The target is an Hsp20/alpha crystallin family protein from a Candidatus Parcubacteria bacterium, possibly a single domain of it.

Target sequence: MGFLEKLKKEKEIKEEKEEKIQNEDWLEKEGEVPVDVYQTKDYVVLEVPVAGVKPTDLEIYTEGDQVVIEGQRKVPEEDRDYLIQECFWGRFSRIVKIPIEVDFEKVEASLKDGLLIIKIPKISKTSGRKKITIK

Starting nanobody: EVQLQESGGGLVQAGGSLRLSCAASGRTFSLRYMGWFRQAPGKEREFVAEISWKGSLTYYADSVKGRFTISRDNAKNTVYLQMNSLKPEDTAVYYCAAQEIGSRRYQYWGQGTQVTVSS

This is the structural model for those sequences.
Amino acid sequence: MGFLEKLKKEKEIKEEKEEKIQNEDWLEKEGEVPVDVYQTKDYVVLEVPVAGVKPTDLEIYTEGDQVVIEGQRKVPEEDRDYLIQECFWGRFSRIVKIPIEVDFEKVEASLKDGLLIIKIPKISKTSGRKKITIK
Amino acid sequence: EVQLQESGGGLVQAGGSLRLSCAASGRTFSLRYMGWFRQAPGKEREFVAEISWKGSLTYYADSVKGRFTISRDNAKNTVYLQMNSLKPEDTAVYYCAAQEIGSRRYQYWGQGTQVTVSS
């Protein structure tokens, strides 16, 4: 193997290691939780299954027309010799764009039996007519 | 855009403590996480700790768990890294970083502050 081939091979190995480290440190560290979004007469409702997650392990906020859900599902501190491991553990998030008009200042959230429920009241449509001026 | 300014670095004896600060300015409402990374000479930049926007979610690299504590003061838009039981292996340039909503990568970086732990 020539000198240039050794340098190229070493560069390729370094780049693969850096990509793997970056993926392990960032992309694989954060999971994405499933969500159902539906509406009722008065509300848009998000339902997020988060079994084992406590209220102190969640941060829910809004940005623009989006609901942001940040959370973590902590691994208990006991030693584990997994025979099967399919559950997600660690940092997770979900961003949900709300496609209809809602009052983002009146978001209500509850966590019951491992189900996070986020309710957002709709904005009434009884007053929405506006005249469009042709310039 | 967001601007980050680290402070608090310096020289400290092994076993000692140091507190780093990172002040954020600009469009900070667009951030979801802030964190600390470090880079020792001849090594790759590595994750140290991160904290969520409201401050209730924290994460640590295994090498610093139990010794380092990340916190934030939202009134000051400042994130802190309390470093206890410092080891020579903690010697590095420490960078503050911030992650924008909708991104899985840190986009904003400070200039870094040197931490040197003497044996």
């Amino acid at each position: 193997m020539g000198f240039l081939e050794k340098l190229k091979k070493e560069k390729e190995i370094k780049e693969e290691k850096e990509e793997k480290i970056q993926n392990e440190d960032w992309l694989e560290k954060e999971g994405e939780v499933p969500v159902d979004v539906y509406q009722t007469k008065d509300y848009v409702v998000l339902e997020v299954p988060v079994a084992g997650v406590k209220p102190t392990d969640l941060e829910i906020y809004t940005e623009g027309d989006q609901v942001v859900i940040e959370g973590q599902r902590k691994v208990p501190e006991e030693d584990r010799d997994y025979l099967i491991q399919e559950c997600f553990w660690g940092r997770f998030s979900r961003i949900v764009k709300i496609p209809i008009e809602v009052d983002f200042e009146k978001v209500e959230a509850s966590l019951k039996d491992g189900l996070l429920i986020i309710k957002i009241p709709k904005i009434s449509k009884t007053s929405g007519r506006k005249k469009i001026t042709i310039k | 855009e967001v601007q980050l300014q680290e402070s608090g670095g310096g020289l400290v004896q092994a076993g000692g403590s140091l507190r780093l600060s990172c002040a954020a300015s600009g469009r900070t409402f667009s951030l979801r996480y802030m964190g600390w990374f470090r880079q020792a000479p001849g090594k790759e930049r590595e994750f140290v700790a991160e904290i969520s926007w409201k401050g209730s979610l924290t994460y640590y690299a295994d090498s610093v768990k139990g010794r380092f504590t990340i916190s934030r003061d939202n009134a000051k838009n400042t994130v802190y890294l309390q470093m206890n039981s410092l080891k020579p292996e903690d010697t590095a340039v420490y960078y503050c970083a911030a992650q924008e909503i909708g991104s899985r990568r840190y986009q904003y970086w400070g200039q870094g502050t040197q931490v040197t732990v003497s044996s």

Numbering runs sequentially along each chain, without an antibody scheme. All structures and outcomes here are computed, with effects judged by comparing predicted interfaces rather than by measurement.

The binder's CDR2 lies against the target's strands, with S52, K54, G55 and S56 hydrogen bonding to target E59. In CDR1, R32 forms salt bridges with target E30 and E70, while binder E50 pairs with target R91. Framework F37 and F47 and CDR3 Y106 meet W26 on a target helix. Each variant is compared with its parent, the best design so far.

## S56Y+L57G

In CDR2, S56 hydrogen bonds to target E59, and L57 rests against D57, E59, E70, G71 and Q72. Does S56Y+L57G reduce the binder's predicted hold?

Yes, greatly, and the variant cannot be placed reliably. Tyrosine may crowd E59, while glycine removes a well-packed side chain.

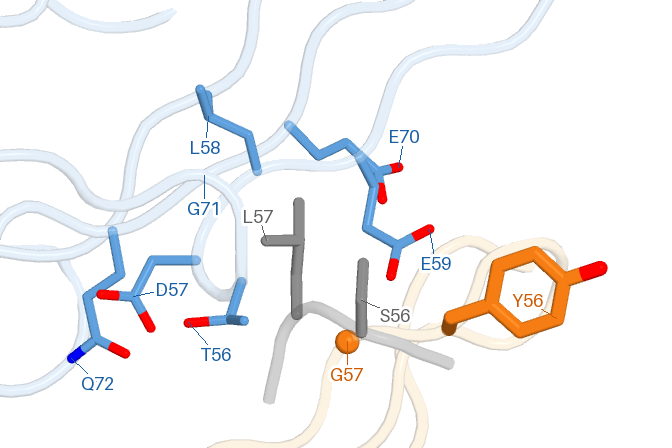
S56Y and L57G near target D57, E59, E70 and Q72, with old side chains gray, new ones orange and target residues blue. Dashes in these pictures mark polar contacts in a single prediction; a bond that most other predictions lack is treated as absent in the text.

## S56D+Y106D

Binder S56 bonds to target E59 through both side chain and backbone, and CDR3 Y106 touches W26. Does S56D+Y106D weaken or strengthen predicted binding?

It weakens it severely, leaving no trustworthy pose. Aspartate could repel E59, and it is a poor substitute for an aromatic ring beside W26.

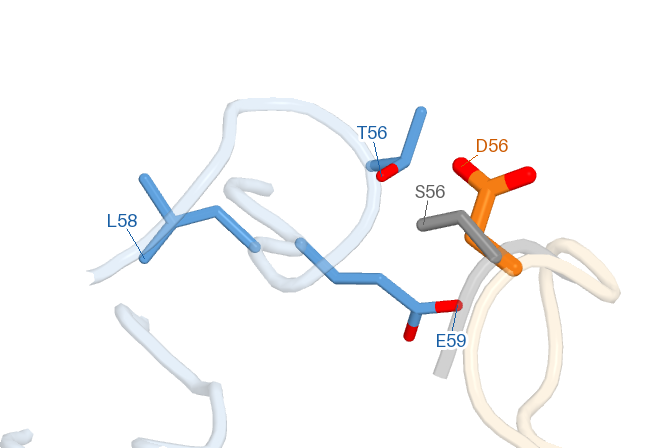
S56D with target T56, L58 and E59.

## G55Q+Y106N

G55 in CDR2 makes a backbone hydrogen bond to target E59, and Y106 lies against W26. Which way does G55Q+Y106N move predicted binding?

Downward. Q55 keeps the bond, but N106 finds no steady partner and the binder shifts. Its Y33 now meets W26, and its Y59 leaves R91. Losing the aromatic contact at 106 is a plausible cause, though losing glycine's flexibility may also matter.

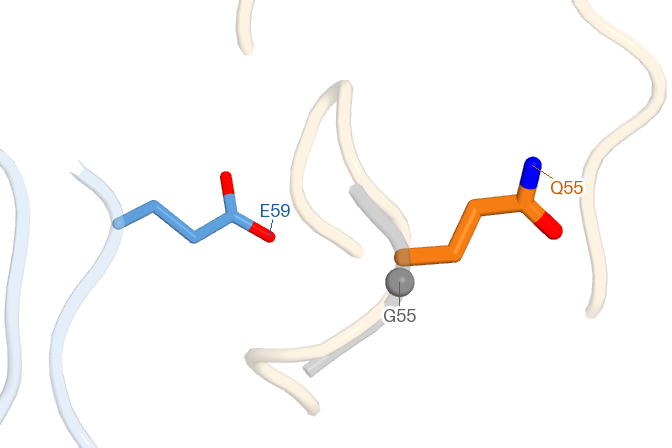
G55Q beside target E59.

## F29R

F29 in CDR1 only grazes target E63. Does F29R loosen the modelled grip?

No, the modelled grip becomes firmer, and this variant becomes the parent. R29 also just brushes E63, so direct contact does not explain the gain, although positive charge may suit this acidic surface. Binder Y33 now reaches target E70, W53 adds a backbone bond to E59, and K54 meets Y61, while a few other CDR2 contacts lapse.

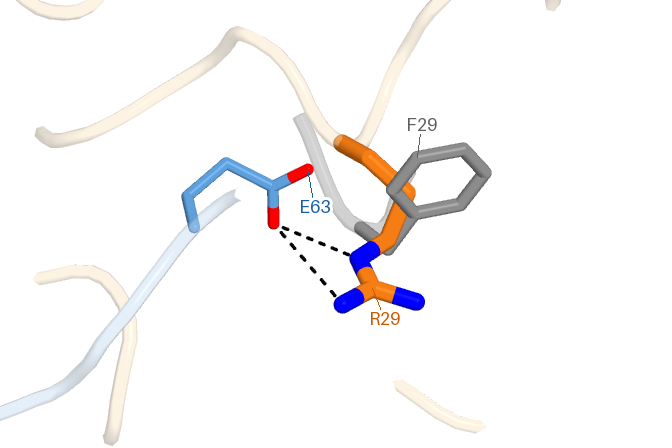
F29R near target E63.

## K54R+R104P

Binder K54 touches target E59 and Y61 and bonds to E59 through its backbone. R104 in CDR3 hydrogen bonds to the backbone of E30. Is K54R+R104P predicted to weaken or strengthen binding?

To weaken it. R54 gains a salt bridge with E63 but loses E59, and binder W53 loses E59 and Y61. P104, which cannot donate a hydrogen bond, merely skims L27. The new charge pair apparently does not repay these losses.

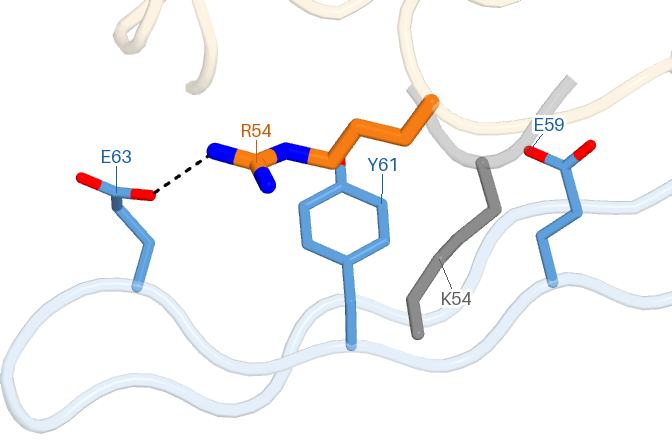
K54R with target E59, Y61 and E63.

## R29S+L57F

R29 has only slight contact with target E63, whereas L57 lies across D57, E59, E70 and G71. In which direction does R29S+L57F take computed binding?

Steeply downward, with no dependable pose. Serine removes the recently added charge, and phenylalanine may be too bulky for leucine's place.

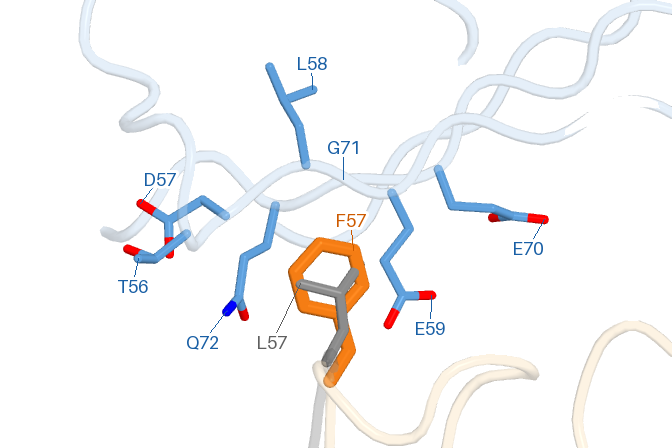
L57F among target D57, E59, E70, G71 and Q72.

## K54L+Y59H

In CDR2, K54 sits against target E59 and Y61, and Y59 against Q72 and R91. Does K54L+Y59H reduce the expected hold?

No, the hold is predicted to tighten, and both mutations are carried forward. L54 preserves lysine's contacts, including the backbone bond, which suggests that they need no positive charge. H59 stays against R91 and hydrogen bonds to Q72, while binder R105 reaches L27. Either mutation could account for the gain.

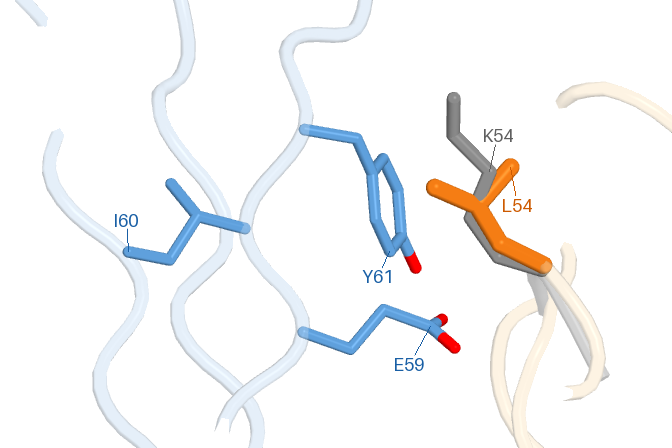
K54L beside target E59, I60 and Y61.

## S56K+R104W

Binder S56 hydrogen bonds to target E59, and R104 to the backbone of E30. Does S56K+R104W strengthen or weaken modelled binding?

It weakens it sharply, and the binder's position becomes uncertain. Lysine complements E59 in charge but may be too long to replace serine. Tryptophan may be unable to reproduce arginine's reach to E30.

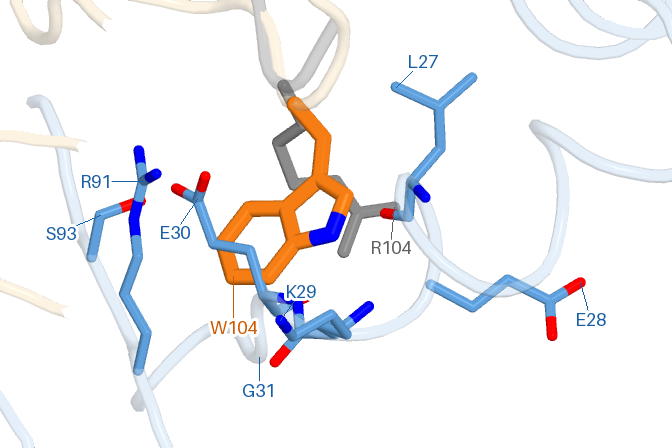
R104W laid onto the parent's pose, near target L27, E30 and G31.

## S56T

Here the only mutation falls on S56, whose hydroxyl and backbone bond to target E59. Which way, if either, does S56T shift predicted binding?

Neither way appreciably, so the parent stays. T56 retains these bonds and leans on E59, while binder L57 trades contact with E59 for Q72. A small hydroxyl side chain seems to serve, with no clear benefit from the extra methyl.

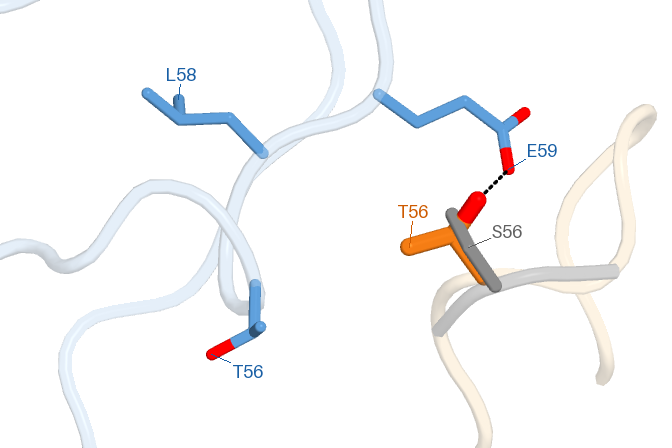
S56T with target T56, L58 and E59.

## S52Y+L54I

Binder S52 hydrogen bonds to target E59, and L54 nestles against E59 and Y61. Does S52Y+L54I lessen the predicted hold?

Yes, drastically, and no credible pose emerges. Tyrosine probably overfills serine's space, and isoleucine's branch near the backbone could strain the loop.

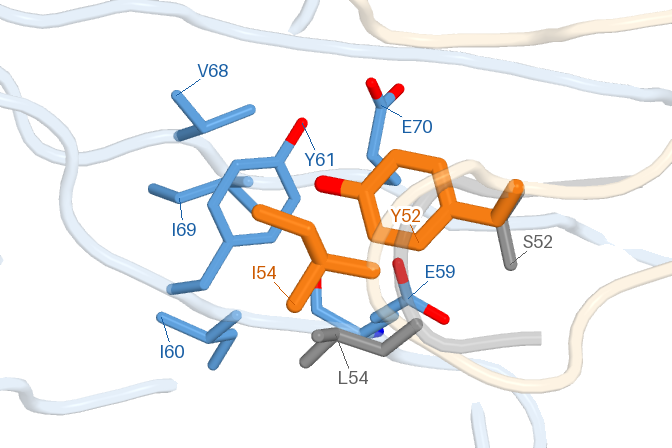
S52Y and L54I laid onto the parent's pose, near target E59, Y61 and E70.

## Y33H+L54Y

Y33 in CDR1 touches target E70 and R91, while L54 touches E59 and Y61. Is binding expected to weaken or strengthen with Y33H+L54Y?

To weaken. Y54 keeps leucine's contacts. H33 gains a hydrogen bond to E70 but leaves R91, and binder Q99 loses its bond to R91 too. Poorer coverage of that arginine may be the cost, though the bulkier Y54 could contribute.

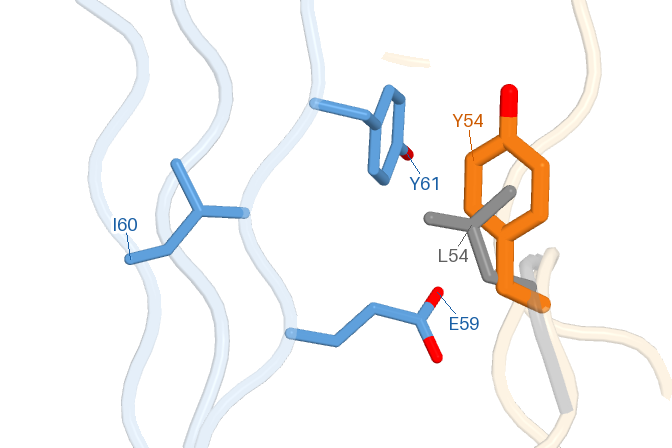
L54Y beside target E59, I60 and Y61.

## L54K+G102L

L54 contacts target E59 and Y61, and G102 in CDR3 hardly reaches I95. Where does L54K+G102L send computed binding?

Far downward. K54 keeps those contacts and bonds to the backbone of I60, and L102 settles against I95, so the contacts do not explain the drop. Restoring lysine may undo an earlier gain, and CDR3 may need glycine's flexibility.

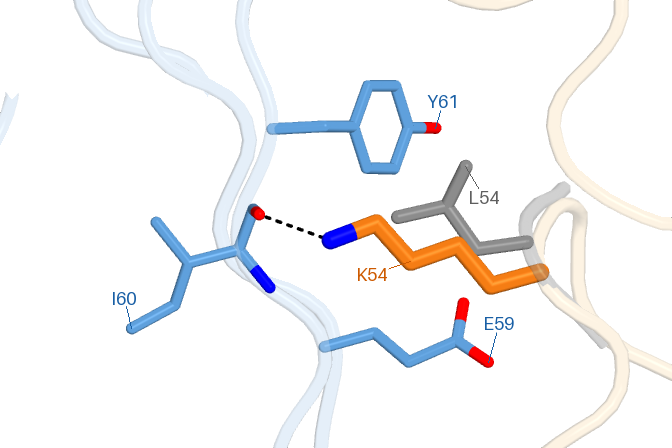
L54K with target E59, I60 and Y61.

## R32L+R104Y

Binder R32 forms salt bridges with target E30 and E70 and hydrogen bonds to S93, despite lying near the positive R91. R104 also engages E30. Does R32L+R104Y reduce the modelled hold?

Yes, by a wide margin, and the pose is unresolved. Removing both positive charges probably leaves this acidic patch poorly matched.

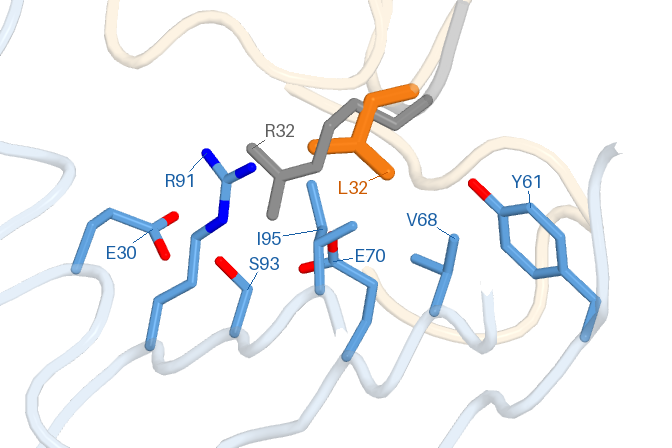
R32L among target E30, E70, R91 and S93.

## R32Y+G55R

R32 links target E30, E70 and S93, and G55 offers its backbone to E59. Does R32Y+G55R weaken or strengthen predicted binding?

It weakens it greatly, with no convincing placement. Tyrosine cannot form the salt bridges, and arginine at 55 may distort the CDR2 turn.

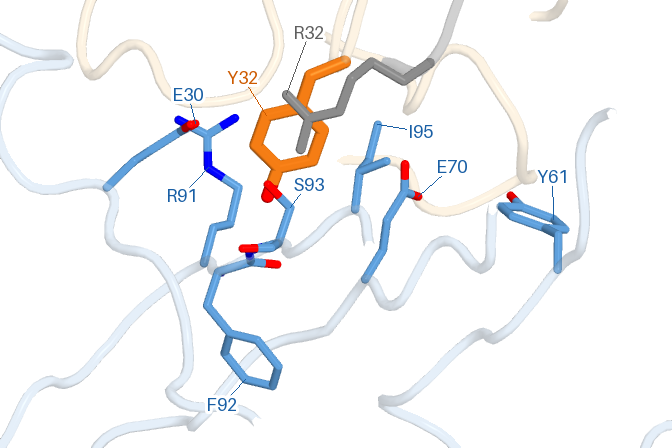
R32Y among target E30, E70, R91 and S93.

## E50D+W53R

In CDR2, E50 forms a salt bridge with target R91, while W53 rests on Y61 and bonds to E59 through its backbone. Which way does predicted binding go with E50D+W53R?

Upward, and both mutations are kept. The shorter D50 still pairs with R91. R53 retains tryptophan's contacts and adds a salt bridge with E63, although framework F47 leaves W26. Adding a charge pair while preserving the E59 bonds is a likely benefit, but D50 may share the credit.

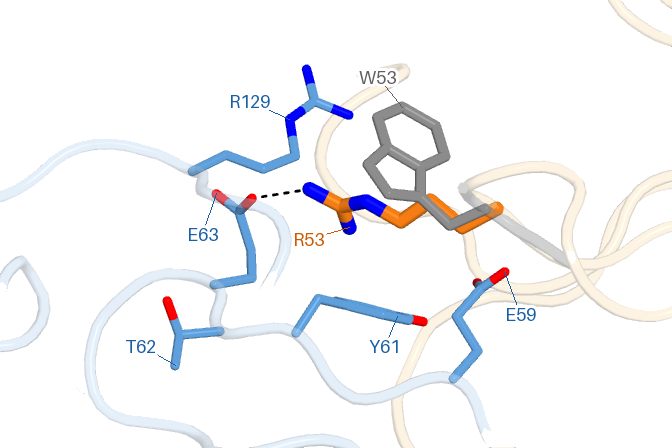
W53R with target E59, Y61 and E63.

## S52N+L54Y

Binder S52 hydrogen bonds to target E59, and L54 adds a backbone bond while touching E59 and Y61. Does S52N+L54Y reduce the expected hold?

Yes, the predicted hold falls steeply. N52 bonds to E70 instead, and binder positions 53 through 56 all lose their backbone bonds to E59. Y54 kept its bond in an earlier variant, which suggests that replacing S52 unsettles the loop, though that mutation is never tried alone.

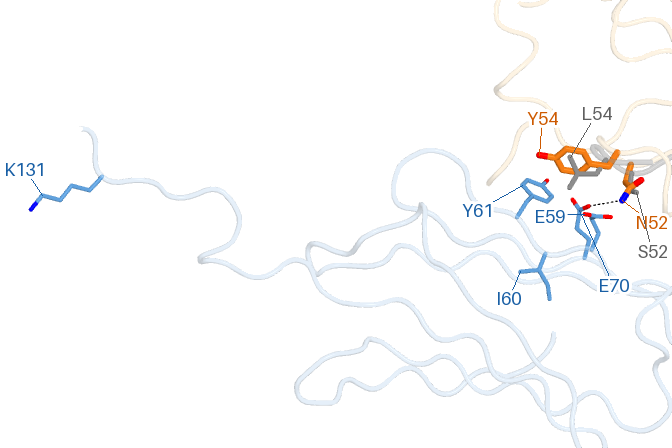
S52N and L54Y near target E59, Y61 and E70.

## What the predictions favor

The best design carries F29R+E50D+W53R+K54L+Y59H. It is predicted to bind far better than the start, and its modelled interface is confident.

Final sequence: EVQLQESGGGLVQAGGSLRLSCAASGRTRSLRYMGWFRQAPGKEREFVADISRLGSLTHYADSVKGRFTISRDNAKNTVYLQMNSLKPEDTAVYYCAAQEIGSRRYQYWGQGTQVTVSS

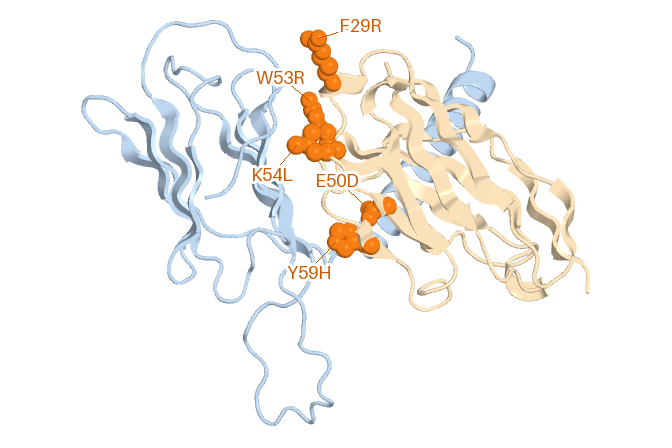
The whole final complex, with the target pale blue, the binder pale orange and side chains that differ from the start as orange spheres.

The predictions favor a compact CDR2 that surrounds target E59 with hydrogen bonds, using serine at 52, glycine at 55 and serine or threonine at 56. Leucines at 54 and 57 supply the neighboring packing.

Around that center, they favor complementary charge: binder R32 for target E30 and E70, R53 for E63, and an acid at 50 for R91. Binder R104 holds the backbone of E30, and arginine at 29 helps for less clear reasons. Binder Y33 and H59 flank R91, with H59 also bonding to Q72, while Y106 and framework aromatics cover target W26.

The predictions disfavor bulk at binder 52, 55 or 56, loss of R32 or R104, and small polar replacements for Y106. These warnings come from paired mutations, so individual blame remains uncertain. A new contact is not enough by itself, and added salt bridges look most useful when the bonds to E59 survive.